# Tuning a minibinder against a beta flower protein

The target is a 4-fold beta flower domain-containing protein from Bacteria division WOR-3, or possibly one domain of it: MTGDLPIYDKFGTAQYRLCDLVFYDYQGKPRGFLVGEAVYDIRGQHRGFYKSYVMRDRMGMVIGFAEGARIEGMTLPLVNIPSVPYRNLPAPEPPPDCNHKDCREGPPKWSMMPLGNMLVL

The starting design is a 71-residue minibinder: MPSIEEVLAMSLAERRRVFRQRARYVARAAREGGASPADAEIAYRYYLQMIDVAFESGDEELFEDAFEELQ

This is the structural model for those sequences.
């Protein structure tokens, strides 16, 4: 009900849901963690950043967004709001070396990496 | 891949060319290791974007990230 924030790709398709600092897919599986502004996958590898409704890859290129995102120099697509899964599977603890990292803001360009590939190993 | 010392001795144009060749090799190795053709192509294009951003920005941290990714 609350705390479930869809993250959309450059086509307006939701690929992840941010809930209580965990990124879930639309099958309810945990795929990554938010530590401050840093985004880590489930293995603890740094994959990018999330700040102010904008998801960025390690270079700071835009890879996704949530409702409310504003990016000077970019037009964001219309979104398709999907059905939310019945429940989330339990999330593991973040690995111990997942540290805070300040968001890197790159140019207003889309990442070549699809958002759906960002947290899938 | 050349050592960091060898890379730093190259002109920017030669450095970019070497990194782009390495990106092709790494993507090919991933495909030979079982990645789908589509996934290998995504990885290749992502590495090329990383190289281009590092080269155009002059950001040493991005250069170091690209060098590490292409090992």
């Amino acid at each position: 009900m609350t705390g479930d924030l869809p993250i959309y790709d450059k086509f307006g398709t939701a690929q992840y849901r941010l809930c209580d600092l965990v990124f879930y897919d639309y099958q309810g599986k945990p795929r990554g963690f938010l530590v401050g502004e840093a985004v880590y996958d489930i293995r603890g590898q740094h994959r990018g950043f999330y700040k102010s409704y904008v998801m960025r890859d390690r270079m700071g290129m835009v890879i996704g967004f949530a409702e409310g995102a504003r990016i000077e120099g970019m037009t964001l697509p219309l979104v398709n709001i999907p059905s939310v899964p019945y429940r989330n599977l339990p999330a593991p603890e973040p690995p111990p070396d997942c540290n805070h990292k300040d968001c890197r803001e790159g140019p207003p360009k889309w990442s070549m990496m699809p958002l759906g590939n960002m947290l899938v190993l | 891949m050349p050592s960091i010392e060898e890379v730093l001795a190259m002109s920017l144009a030669e450095r970019r060319r070497v990194f782009r060749q390495r990106a092709r090799y790494v993507a090919r190795a991933a495909r030979e290791g079982g990645a789908s053709p589509a996934d290998a192509e995504i990885a290749y294009r992502y590495y090329l974007q990383m190289i281009d951003v590092a080269f155009e920005s002059g950001d040493e941290e991005l250069f170091e990230d690209a060098f590490e990714e292409l090992q």

The site is mostly loops and rich in methionine. From binder helix 3, I42, R45 and Y46 rest on the target's M112–P114 stretch, while Y46, M50 and V53 meet target M59. Binder Q49 hydrogen-bonds to the backbone of target W110 and M112. On helix 4, acidic side chains pair with target R58 and R104.

All structures and binding effects here are computed estimates, untested at the bench. Mutations always refer to the binder, and each variant is built on and compared with the best design so far.

## Variant 1

What is I42L/Y46F/Q49R likely to do to binding? It is predicted to diminish it greatly. These helix 3 residues start out against target P114, M113 and M112, among others, and the variant has no reliable placement. Arginine may be unable to reproduce glutamine's hydrogen bonds to the target backbone, though the other mutations could share the blame.

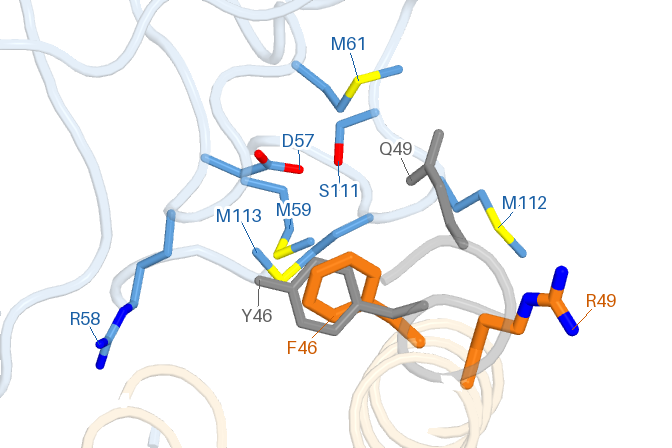
Y46F/Q49R near target M59, M112 and M113, with old side chains gray, new ones orange and target residues blue. Here and below, any dashes link polar atoms that lie close in one sampled model; some don't hold up in repeat predictions, and the text doesn't count them.

## Variant 2

Is A43L/E64R a help, a hindrance or neither? A large predicted help, making this the best design so far. On helix 3, A43 has no steady contact, but the longer leucine reaches target L121. Binder D39 and I42 join it there, and I42 also gains target M113, although binder D65 loses its salt bridge to target R58. R64, on helix 4, makes no lasting contact. The added hydrophobic packing is a plausible cause, but neither mutation is tested alone.

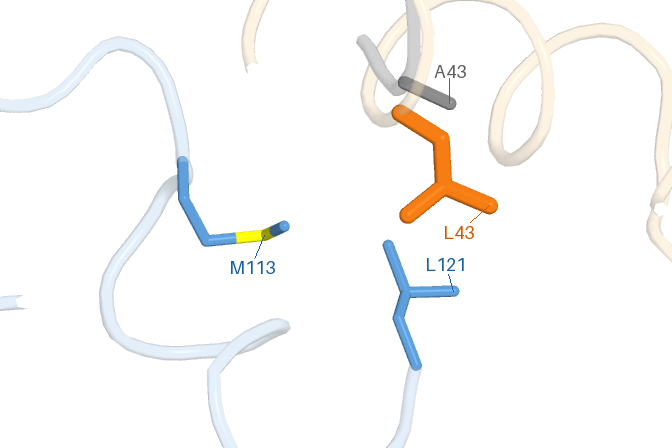
A43L with target M113 and L121.

## Variant 3

Should M50L/E56Q/D65Q/E69G worry us or reassure us? Worry us: predicted binding is far worse. Binder M50 normally lies against target M59, while E56, D65 and E69 form salt bridges with target K109, R104 and R58, respectively. No dependable pose emerges, perhaps because neutral replacements cannot balance those positive charges. Glycine may also loosen helix 4.

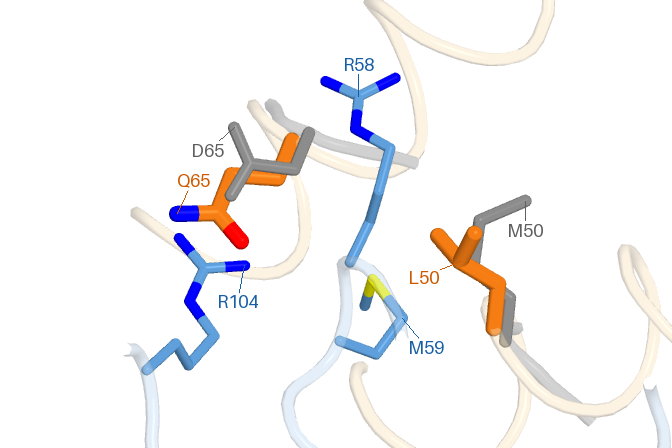
M50L/D65Q laid onto the earlier design's pose, near target R58, M59 and R104.

## Variant 4

Is S3T/A40V worth pursuing? Not for binding, which is predicted to stay about the same, so the pair is dropped. Neither loop position 3 nor helix 3 position 40 holds a steady target contact before or after. Binder V53 picks up target M59, to no evident benefit.

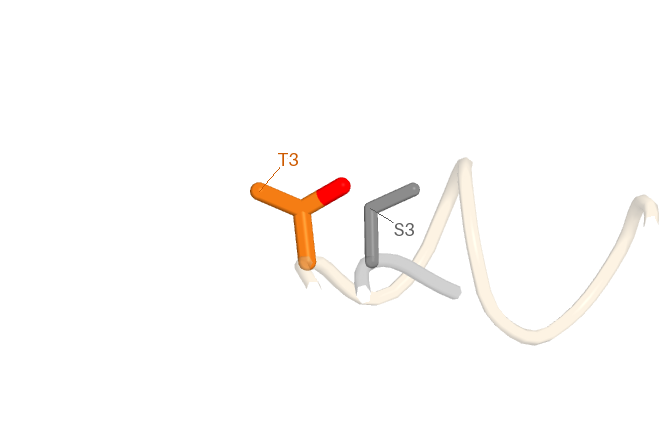
S3T, with no target residue close enough to draw.

## Variant 5

What is the likely effect of I42S/Q49L/M50F/E69Q? Much weaker predicted binding, with the binder's position left uncertain. Serine offers little of the greasy surface that I42 presents to target M113, P114 and L121, and leucine's side chain cannot hydrogen-bond as Q49 does. The variant also puts a rigid ring where M50 meets target M59 and neutralizes a partner of target R58. Any of these could matter.

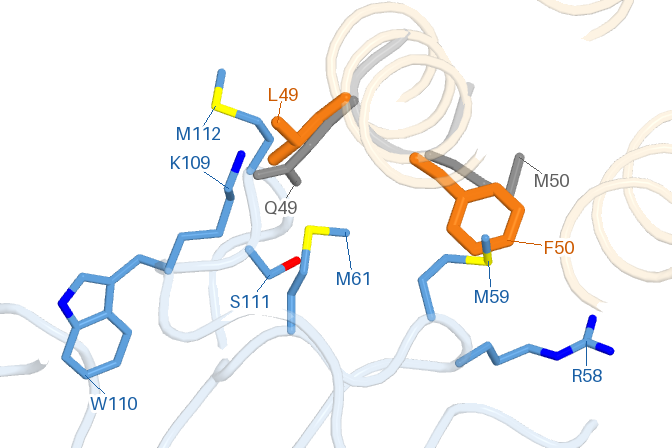
Q49L/M50F laid onto the earlier design's pose, near target M59, W110 and M112.

## Variant 6

What is the verdict on L43R/E56Y/L62R/D65N? A severe hindrance, according to the prediction, and no convincing complex forms. Arginines replace the leucines that touch target L121, M59 and R104, and the acids paired with target K109 and R104 disappear. Added positive charge probably suits this basic patch poorly.

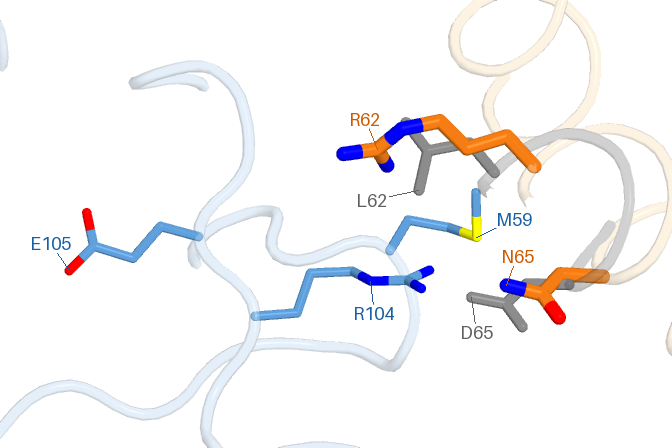
L62R/D65N with target M59, R104 and E105.

## Variant 7

Is Q49Y/M50I/V53I/L62E cause for concern or for hope? Concern: binding is expected to fall steeply. Without a trustworthy pose, the clues lie in the old contacts. Tyrosine may be too bulky for Q49's place among target M61, S111 and M112, and glutamate brings a charge to where L62 covers target M59. The isoleucines keep their positions hydrophobic but change their shape.

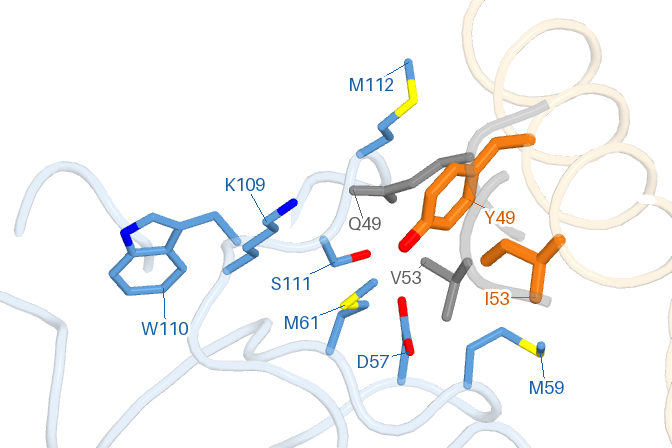
Q49Y/V53I with target M61, W110, S111 and M112.

## Variant 8

Is I42R/L43A/R45E/F67E worth taking further? No, its modeled binding is far worse and its placement unclear. Positions 42 and 43 give up the large hydrophobic side chains that meet target L121, and position 45 reverses charge beside target M112. Binder F67 has no steady target contact, so any effect there may come through helix 4's own packing.

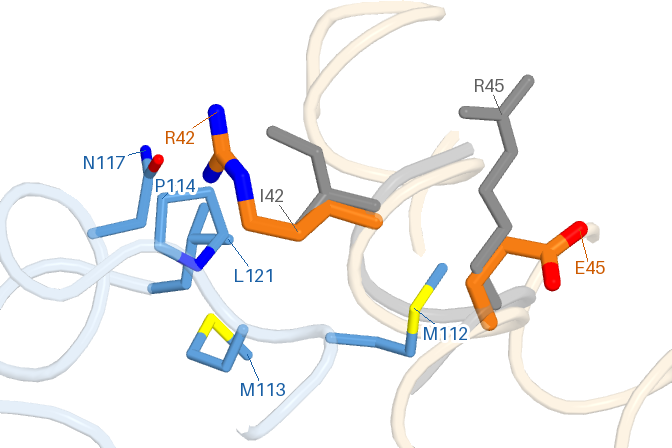
I42R/R45E laid onto the earlier design's pose, near target M112, P114 and L121.

## Variant 9

How is I42R/R45Q/D65E likely to affect binding? The prediction is a large loss. Where I42 nestles against target M113, P114 and L121, arginine only grazes target M112 and P114, and binder D39 and L43 both lose target L121. Q45 keeps target M112, while position 65 switches its salt bridge from target R104 to R58. Disruption of the hydrophobic cluster seems the likeliest cause.

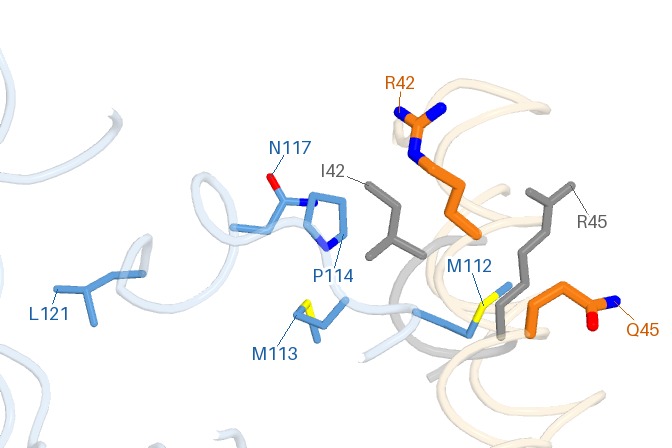
I42R/R45Q with target M112, M113, P114 and L121.

## Variant 10

Does Q49Y/E56Q/E61Q/L62D help, hinder or do neither? It is predicted to hinder binding badly, leaving no well-defined pose. As in variant 7, tyrosine replaces the hydrogen-bonding Q49 and an acid replaces L62, so the two remain entangled. E56Q also removes the charge facing target K109, whereas E61 only brushes target R104 to begin with.

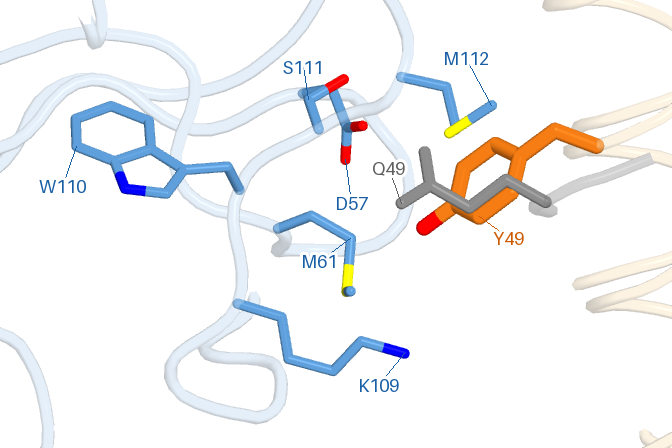
Q49Y with target M61, W110, S111 and M112.

## Variant 11

Should we fear or welcome I42R/R45Q/F55L/D65A? Binding is predicted to worsen, so it is unwelcome. R42 retains only target P114, and A65 cannot pair with target R104. Binder L43 loses target L121 and binder E56 loses target K109. Q45 stays on target M112, and position 55 remains off the interface. A new hydrogen bond from binder D39 to target N117 apparently does not cover the losses.

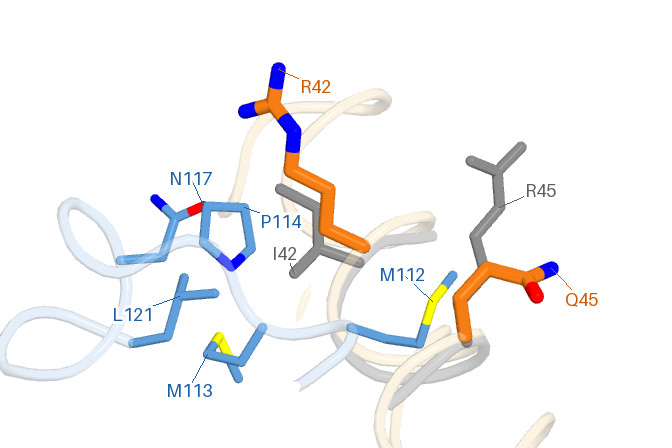
I42R/R45Q with target M112, P114, N117 and L121.

## Variant 12

Is D39S/L43I/Y46T/E56Q worth keeping? No, computed binding is far worse, and the binder cannot be placed with confidence. All four mutations lie in helix 3. Threonine probably cannot span target D57 and M113 as Y46's ring does, but the variant also alters the side chains on target L121 and removes the acid facing target K109.

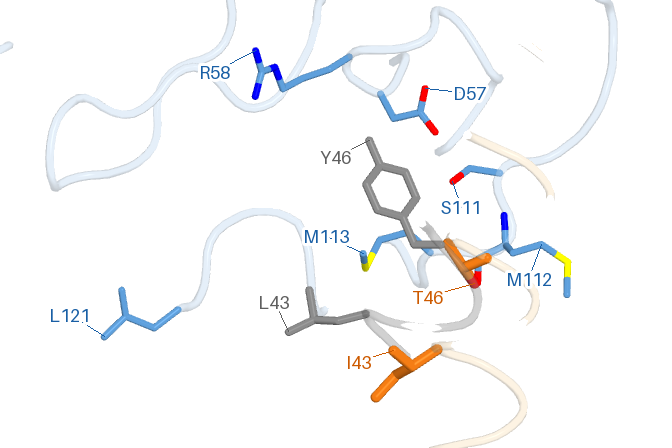
L43I/Y46T with target D57, M113 and L121.

## Variant 13

What should I42R/L43A do to binding? It is expected to reduce it sharply. R42 holds only target P114, A43 makes no steady contact, and binder D39 lets go of target L121. Other contacts shuffle: binder E56 loses target K109 while binder D65 regains target R58. R64 is still present and does not rescue the variant, which supports a role for hydrophobic packing at 42, 43 or both.

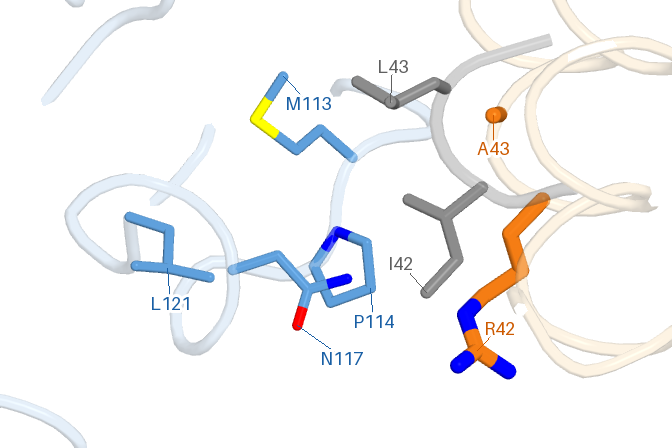
I42R/L43A with target M113, P114 and L121.

## Variant 14

Is D39W/L43R/V53D/E68Y an asset, a liability or neither? A major predicted liability, with no credible docking. Charges replace L43, which touches target L121, and V53, which touches target M61 and P107, probably a poor match for such nonpolar partners. Tryptophan also adds bulk at position 39, and tyrosine cannot keep E68's salt bridge to target R58.

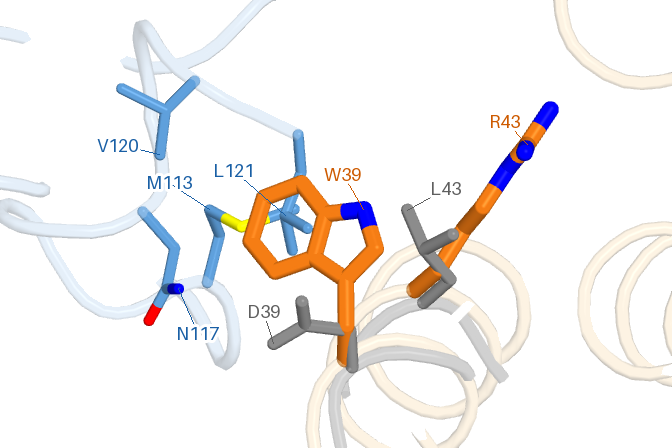
D39W/L43R laid onto the earlier design's pose, near target N117, V120 and L121.

## Variant 15

Should Y46F/Q49N/M50R/V53F make us uneasy or hopeful? Uneasy: predicted binding drops a long way, and the pose is unresolved. This rewrites the middle of helix 3. Asparagine may be too short to reach the target backbone as Q49 does, and arginine puts a charge beside target M59. Y46 also loses its hydroxyl, and phenylalanine could crowd target M61 and P107 at position 53.

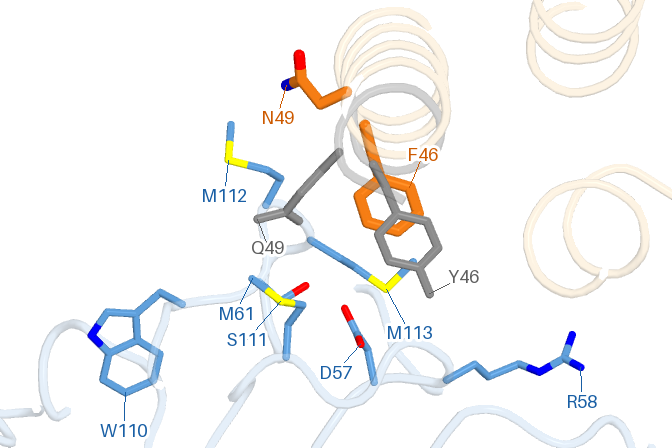
Y46F/Q49N with target D57, W110, M112 and M113.

## Variant 16

Is A35L/R45A/Y47F worth pursuing? Yes, it is predicted to bind better and becomes the best design so far. Leucine at loop position 35 reaches target L121, where alanine has no steady contact. Binder I42 and L43 give up that residue, and I42 also leaves target M113. A45 still touches target M112, and position 47 stays off the interface. Covering target L121 from the loop may help, as may shedding a positive charge near a basic site, but the contributions cannot be separated.

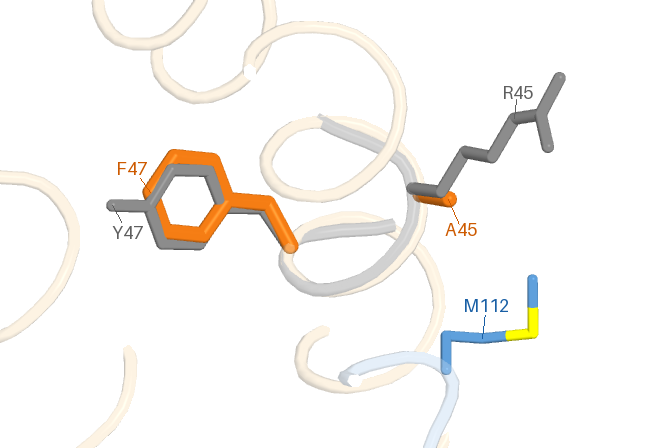
R45A/Y47F with target M112.

## Variant 17

What is L43V/Y46Q/E69D likely to do? Weaken predicted binding considerably. Q46 keeps target M113 but loses the tyrosine's contact with target D57. Position 43 goes from skimming target M113 to skimming target L121. D69 still pairs with target R58, although binder E68 no longer does. Losing the aromatic ring is a reasonable suspect, but these modest contact changes do not fully explain so large a drop.

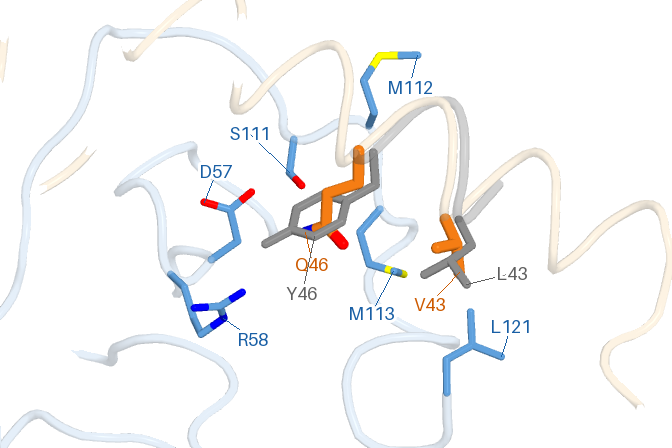
L43V/Y46Q with target D57, R58, M113 and L121.

## Variant 18

Is M1G/A38E/A40V/F63L a help, a hindrance or neither? A predicted help, and all four mutations are kept. They sit at the N-terminus, in helix 3 (38 and 40) and in helix 4 (63). None steadily touches the target before or after, so contacts do not explain the gain. A change in the binder's own packing or charge is possible. A40V made no clear difference earlier alongside S3T.

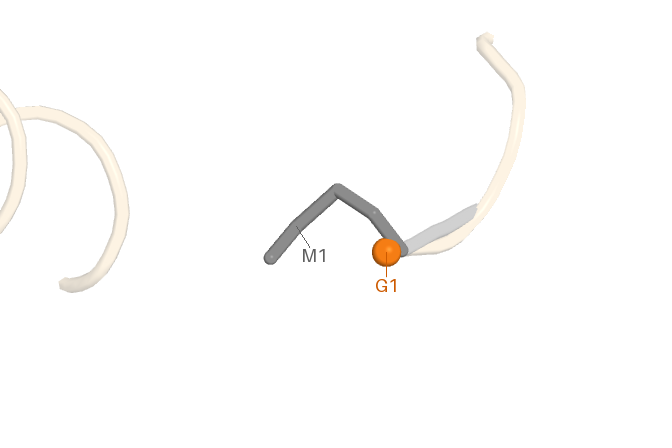
M1G, with no target residue close enough to draw.

## What this target wants

Variant 18 is the best design overall, with far better predicted binding than the start. It carries M1G/A35L/A38E/A40V/A43L/R45A/Y47F/F63L/E64R.

Its sequence is: GPSIEEVLAMSLAERRRVFRQRARYVARAAREGGLSPEDVEILYAYFLQMIDVAFESGDEELLRDAFEELQ

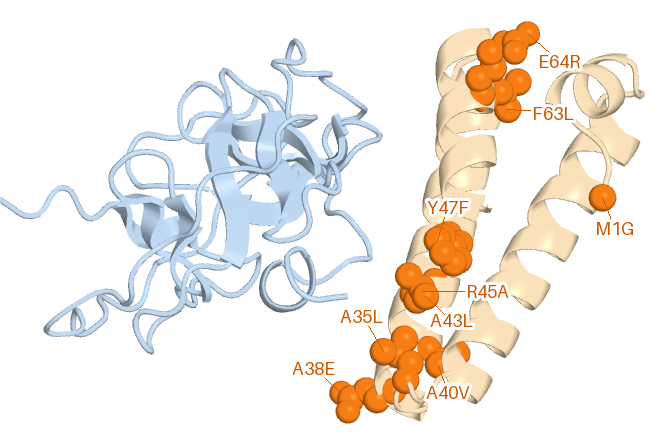
The whole final complex, with the target pale blue, the binder pale orange and side chains that differ from the start as orange spheres.

The predictions favor a largely hydrophobic helix 3 around a polar anchor. Binder Q49 hydrogen-bonds to the backbone of target W110 and M112. Around it, aromatic Y46 covers target D57 and M113, flexible M50 meets target M59, and compact V53 fits against target M61 and P107. At position 45, alanine is enough to touch target M112.

At one end of the site, they favor aliphatic side chains: I42 on target P114, and L35, alongside D39, on target L121. Leucine at 43 accompanies the largest gain, although its contact with target L121 is later lost. At the other end, they favor acids on helix 4, with D65 and E69 pairing with target R104 and R58, and L62 lying against target R104.

The predictions argue against replacing Q49 or Y46, putting charges at 42, 43, 50, 53 or 62, and neutralizing several interface acids at once. Each of these changes appears only alongside other mutations, so they are patterns to avoid, and the cost of any single one remains uncertain.